The target is an IrrE N-terminal-like domain-containing protein from Bacillaceae, possibly just one domain of it. Its binding site spans strands, their connecting loops and neighbouring helices.

Target sequence: MHYNNLLEDYRDVTIKEKILEFGFKGLYMNGNIIIEKRLSTIEKGCILAEELGHHFKTVGNILDQGKVANVKQEKIARSWAHNKLLPLSCFIEAYHYGCTNRFEVADYLNVTEEFLQEALDRYIEKYGDYIFHEEIIIHLNPLNIIKRGLA

Starting 78-residue minibinder: MKVKGKVLGEGPLFEITMITKKGKEFTYIVPLQPGRPSKEPYTQKEIRSLAEIVYEILKEEIKKGKVPGPKELIEDLD

Structure prediction before any mutation:
Amino acid sequence: MHYNNLLEDYRDVTIKEKILEFGFKGLYMNGNIIIEKRLSTIEKGCILAEELGHHFKTVGNILDQGKVANVKQEKIARSWAHNKLLPLSCFIEAYHYGCTNRFEVADYLNVTEEFLQEALDRYIEKYGDYIFHEEIIIHLNPLNIIKRGLA
Amino acid sequence: MKVKGKVLGEGPLFEITMITKKGKEFTYIVPLQPGRPSKEPYTQKEIRSLAEIVYEILKEEIKKGKVPGPKELIEDLD
């Protein structure tokens, strides 16, 4: 599970679980991460990856960057999380396993469907509807993986 | 210790004011990244809840010396 692996890999980051009100799922402030205790382990993994994205992609004094960088920093943090949990090779693994729809891909990769769709949307924005990886074409909208025939 | 919070502009800057037992006010501005994207302004109840969490984090950082704190504030931290 991503959550447990991230906790182990990033023991030097202050990560705590608390009951959060009003639907907050996580918070990042100055090297401190708070995760909503009642989330499933799968969702905690997704949220923790996003908060770590804020941690690793915050550079310098954010006050000087707040006007323009607010949206950019959110995109950068989410991109970090997507690349961390859903590298492009993972879709090839899901295809070979036999996943046929978004629900099965998300379940196989131990992420929420929402997190998966956010990652796909970012990849579509960056790469367009198709990505070529080795002998495989990854179609991102709708999600489908097409193996090029050798014959 | 009483705390008040305020989101500055569209964020991510969060203003927290700590009010000591003697009524003296100390204000910090910190970047805060809540796990819920802000499509709408936060309600006053939401801001109060965030301020309590920010206070707990900031209190520990001030006690550990990671964040500067005036002597009068440090003496009054819970």

All structures and changes in binding here are computed, not measured. Each variant edits the parent sequence, meaning the best binder design so far.

## Variant 1

Strand residue Leu13 touches target Leu63. Is there any binding penalty from changing leucine 13 to proline?

Prediction: None is expected, and no bonus either. Proline meets target Gly66 instead, perhaps an even trade. The parent sequence stays.

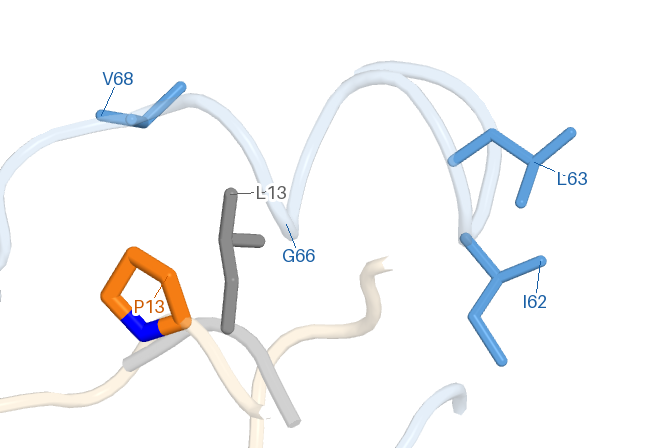
Leucine 13 (gray) to proline (orange), with target Ile62, Leu63 and Gly66 (blue). Dashes in these pictures mark polar contacts in a single prediction; the text goes by what most predictions agree on, which may be fewer bonds.

## Variant 2

Helix residue Glu61 hydrogen-bonds to target Asn30 and Asn32. Does glutamate 61 to phenylalanine favour or disfavour binding?

Prediction: It disfavours modelled binding and is dropped. No reliable pose emerges, but phenylalanine's inability to form those hydrogen bonds is a plausible cause.

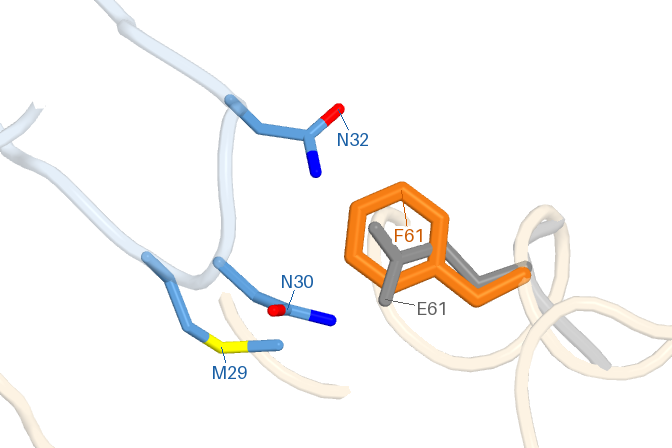
Glutamate 61 to phenylalanine, overlaid on the parent's pose, with target Asn30 and Asn32.

## Variant 3

Helix residue Ser49 rests against target Phe22. Could serine 49 to leucine weaken the interaction?

Prediction: Unlikely; predicted binding stays similar. Leucine also reaches target Leu20, Glu21 and Phe24, and the contacts don't explain why this brings nothing. Serine stays.

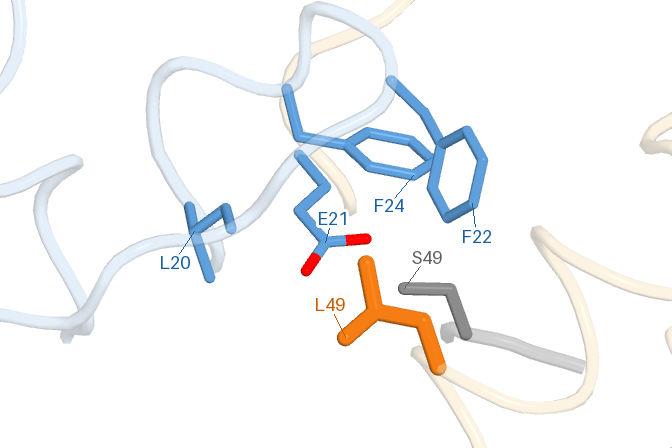
Serine 49 to leucine, with target Leu20, Glu21, Phe22 and Phe24.

## Variant 4

Strand residue Gly35 shares a backbone hydrogen bond with target Gly26. Would glycine 35 to lysine be worth keeping?

Prediction: Yes, computed binding improves greatly, and this becomes the parent sequence. The pose shifts, and lysine makes backbone hydrogen bonds with target Lys25 and Gly26, touches Ile47 and forms a salt bridge with Glu50. Charge pairing and added packing probably both help.

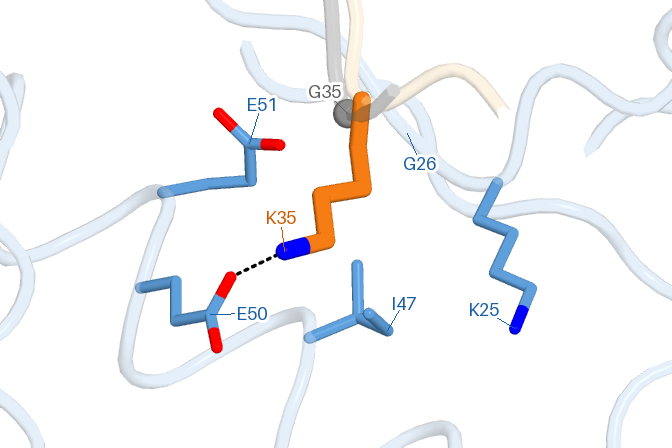
Glycine 35 to lysine, with target Lys25, Gly26, Ile47 and Glu50.

## Variant 5

Strand residue Pro34 grazes target Phe24, Gly26 and Leu27. In the binder's helix, Ile57 touches target Met29 and Asn32, and Glu61 hydrogen-bonds to target Asn30. Would proline 34 to threonine, isoleucine 57 to serine and glutamate 61 to serine hurt the binder's grip?

Prediction: Yes, they are expected to weaken it, and none is kept. Threonine contacts target Leu27, but both serines scarcely reach the target, suggesting they are too short.

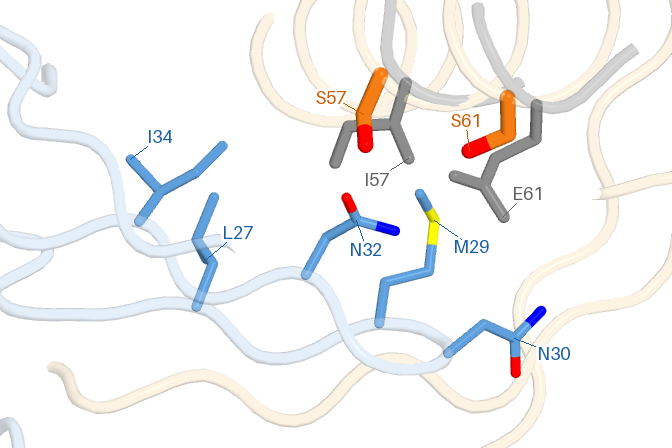
Isoleucine 57 and glutamate 61 to serine, with target Met29, Asn30 and Asn32.

## Variant 6

Helix residues Leu50 and Leu58 touch target Phe24 and Met29, respectively. Does leucine 50 to phenylalanine with leucine 58 to glutamate tend to improve or spoil binding?

Prediction: The pair badly spoils predicted binding and is dropped. Both positions keep their partners. A charge against oily methionine may be costly, or the larger ring may fit poorly.

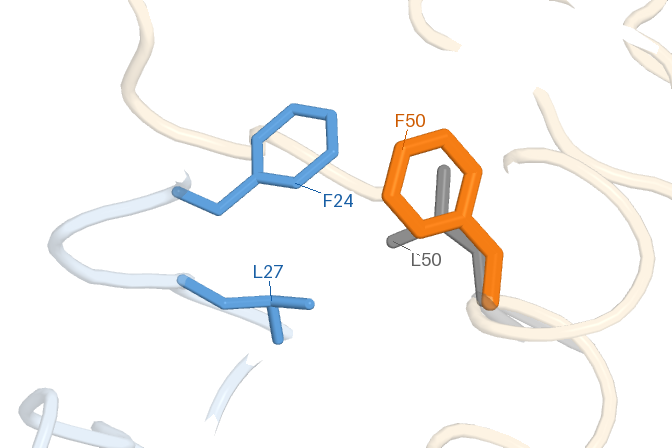
Leucine 50 to phenylalanine, with target Phe24 and Leu27.

## Variant 7

Strand residue Pro12 touches target Val68, helix residue Lys45 touches target Phe22, and binder Glu61 bonds to target Asn30. Any binding penalty from proline 12 to tryptophan, lysine 45 to leucine and glutamate 61 to aspartate?

Prediction: None; they bring a computed bonus and enter the parent sequence. Tryptophan meets target Asn70 and Val71, leucine retains target Phe22, and aspartate hydrogen-bonds to target Asn30 and Asn32. Binder Lys66 also bonds to target Asn30's backbone. Packing and hydrogen bonding may both contribute, but no edit can be singled out.

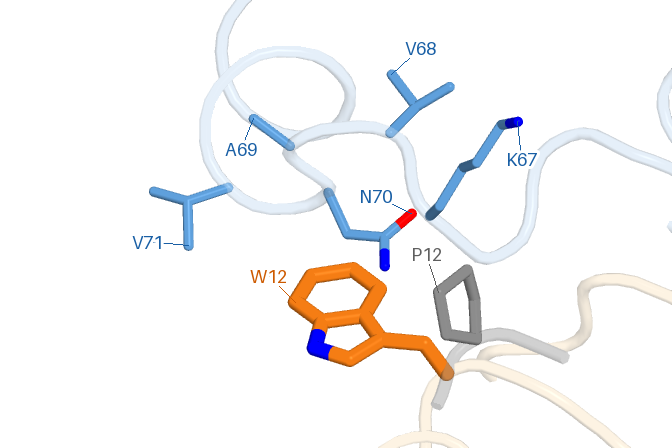
Proline 12 to tryptophan, with target Val68, Asn70 and Val71.

## Variant 8

Helix residue Val54 sits against target Met29. Does valine 54 to aspartate favour or disfavour binding?

Prediction: It strongly disfavours modelled binding, so valine stays. Aspartate still meets the methionine, probably burying a charge without a partner to compensate for lost water.

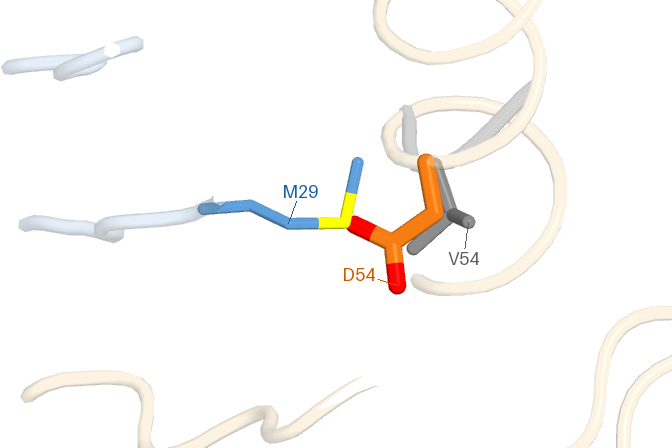
Valine 54 to aspartate, with target Met29.

## Variant 9

In the binder's helix, Glu46 touches target Phe22 and Phe24, while Ile57 touches target Met29, Asn32 and Ile34. Could glutamate 46 to lysine with isoleucine 57 to arginine weaken the interaction?

Prediction: Yes, a large loss is predicted, and neither is kept. The pose is uncertain, so new contacts are unknown. Arginine may suit its largely hydrophobic surroundings poorly, though the charge reversal could also matter.

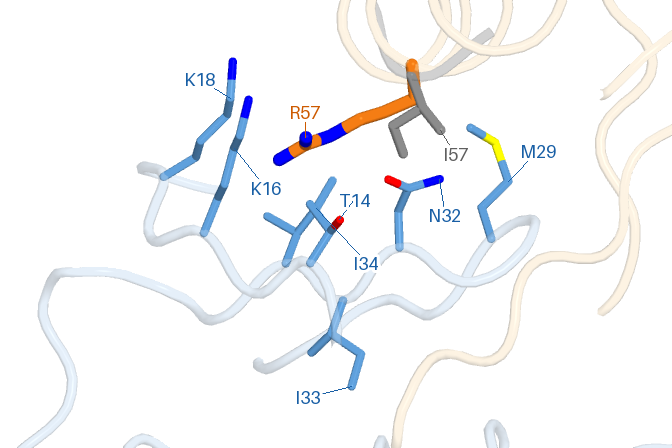
Isoleucine 57 to arginine, with target Lys18, Met29, Asn32 and Ile34.

## Variant 10

Strand residue Pro31 touches target Ile62 and Leu63, and helix residue Asp61 bonds to target Asn30 and Asn32. Would proline 31 to leucine with aspartate 61 to serine be worth keeping?

Prediction: No, computed binding declines sharply. The binder cannot be placed reliably; losing proline's rigidity, aspartate's hydrogen bonds or both might be responsible.

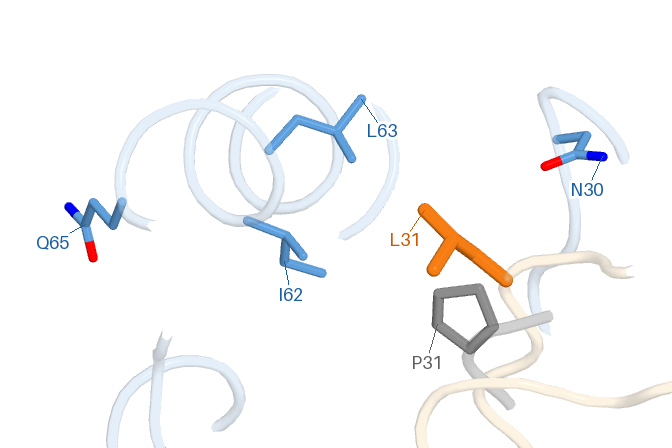
Proline 31 to leucine, with target Ile62 and Leu63.

## Variant 11

Strand residue Gln33 has no consistent target partner, and its neighbour Pro34 touches target Phe24. Would glutamine 33 to tyrosine with proline 34 to valine hurt the binder's grip?

Prediction: No, the modelled grip improves, and both join the parent sequence. Tyrosine lies against target Tyr28, His54 and Gln73, sharing a backbone hydrogen bond with Tyr28, while valine retains target Phe24. The ring probably adds packing, and valine may suit a strand better than proline.

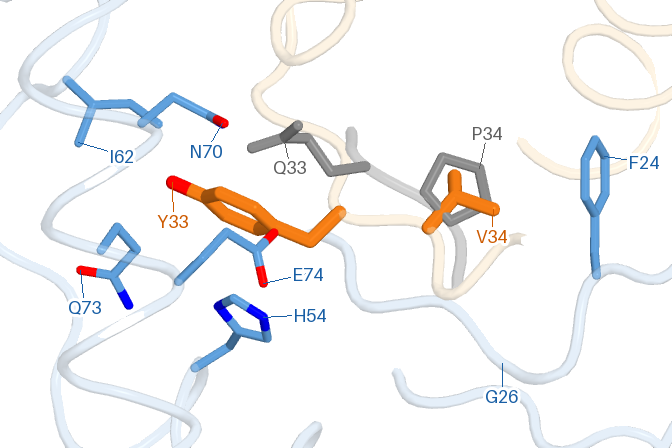
Glutamine 33 to tyrosine and proline 34 to valine, with target Phe24, His54 and Gln73.

## Variant 12

Helix residue Leu58 contacts target Met29. Does leucine 58 to valine tend to improve or spoil binding?

Prediction: It is expected to do neither, so leucine stays. Valine only brushes the methionine, suggesting that close packing here is dispensable.

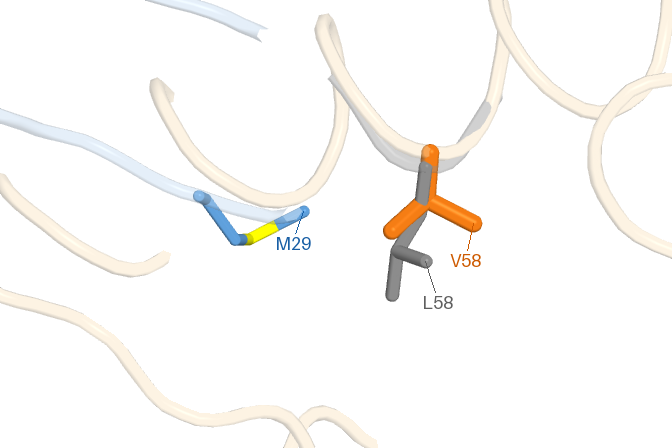
Leucine 58 to valine, with target Met29.

## Variant 13

Loop residue Glu10 touches target Lys67, and strand residue Trp12 touches target Ile62 and Asn70. Any binding penalty from glutamate 10 to isoleucine with tryptophan 12 to asparagine?

Prediction: None is computed, nor any bonus, and the parent sequence stands. Isoleucine finds no lasting partner, while asparagine keeps target Asn70. The lost contacts probably contribute little.

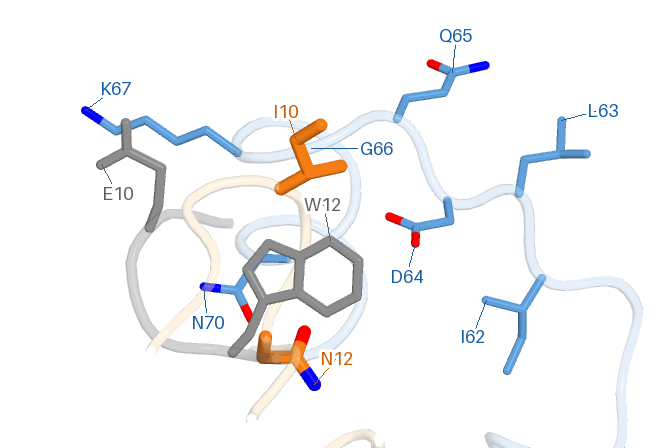
Glutamate 10 to isoleucine and tryptophan 12 to asparagine, with target Ile62, Lys67 and Asn70.

## Variant 14

Loop residue Arg36 touches target Phe24, and helix residue Glu46 touches target Phe22 and Phe24. Does arginine 36 to glutamate with glutamate 46 to arginine favour or disfavour binding?

Prediction: Neither effect is expected, and the swap is not kept. Both positions retain their aromatic partners, perhaps because their carbon segments matter more than which carries each charge.

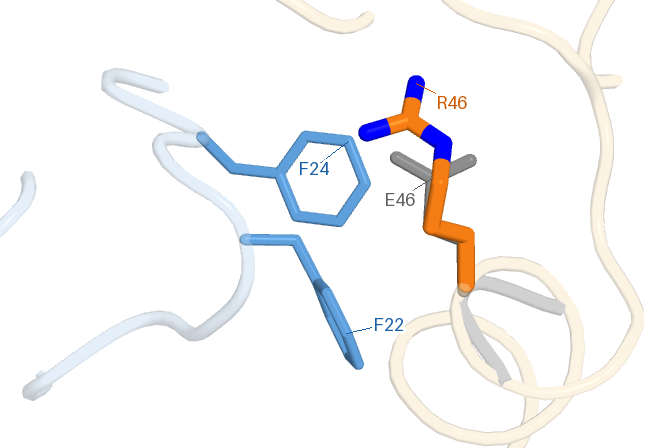
Glutamate 46 to arginine, with target Phe22 and Phe24.

## Variant 15

Strand residue Tyr33 contacts target Tyr28, His54 and Gln73, and helix residue Leu45 contacts target Phe22. Could tyrosine 33 to phenylalanine with leucine 45 to tryptophan weaken the interaction?

Prediction: Unlikely; modelled binding stays similar, leaving the parent sequence unchanged. Those contacts persist, and phenylalanine adds target Ile62. The tyrosine hydroxyl seems unnecessary, as does tryptophan's extra bulk.

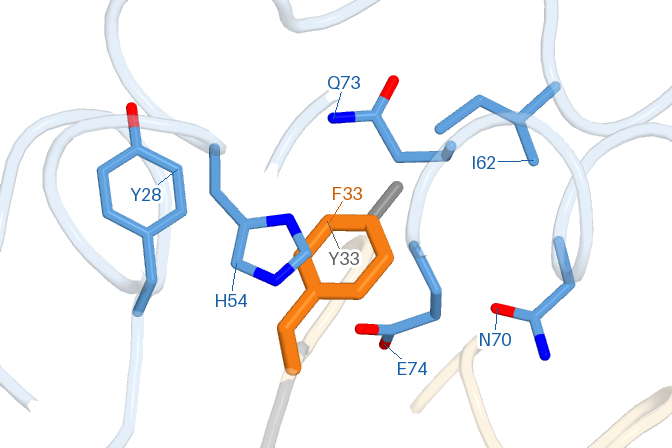
Tyrosine 33 to phenylalanine, with target Tyr28, His54, Ile62 and Gln73.

## Variant 16

Strand residue Pro31 touches target Ile62. In the binder's helix, Ser49 bonds to target Glu21 beside Phe22, and Ile57 touches target Met29, Asn32 and Ile34. Would proline 31 to leucine, serine 49 to lysine and isoleucine 57 to phenylalanine be worth keeping?

Prediction: No, predicted binding declines steeply, despite lysine's salt bridge with target Glu21. Leucine meets target Ala69 instead of Ile62, while phenylalanine keeps isoleucine's partners. Both variants with binder Leu31 fare badly, casting suspicion on it, though neither isolates it.

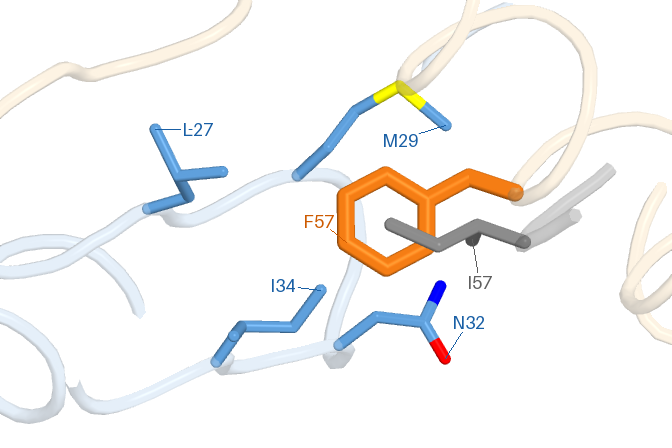
Isoleucine 57 to phenylalanine, with target Met29, Asn32 and Ile34.

## What the target wants

Variant 11 is the best design, with far better predicted binding than the start. It carries binder Trp12, Tyr33, Val34, Lys35, Leu45 and Asp61.

Final sequence: MKVKGKVLGEGWLFEITMITKKGKEFTYIVPLYVKRPSKEPYTQLEIRSLAEIVYEILKEDIKKGKVPGPKELIEDLD

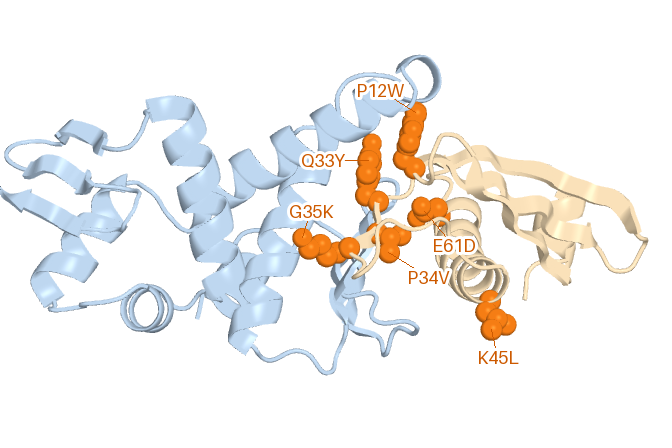
The final complex, with the target pale blue, the binder pale orange and side chains that differ from the start as orange spheres.

The predictions favour a binder strand that hydrogen-bonds to the backbone of target Lys25, Gly26 and Tyr28. Binder Lys35, reaching target Glu50, gives the clearest single gain. Combined edits also support proline at binder position 31, an aromatic ring at 33 and valine at 34.

Along the binder's helix, they favour aliphatic side chains at 54, 57 and 58 around target Met29, leucine at 50 against target Phe24, and a carboxylate at 61 near target Asn30 and Asn32. Binder positions 10, 12, 13, 36, 45, 46 and 49 each tolerate some change, and extra contacts alone need not help.

The clearest things to avoid in the binder are aspartate at 54 and phenylalanine at 61. Leucine at 31, lysine at 46 or 49, phenylalanine at 50, glutamate at 58, serine at 61 and replacements for Ile57 also warrant caution, although they appear only alongside other edits.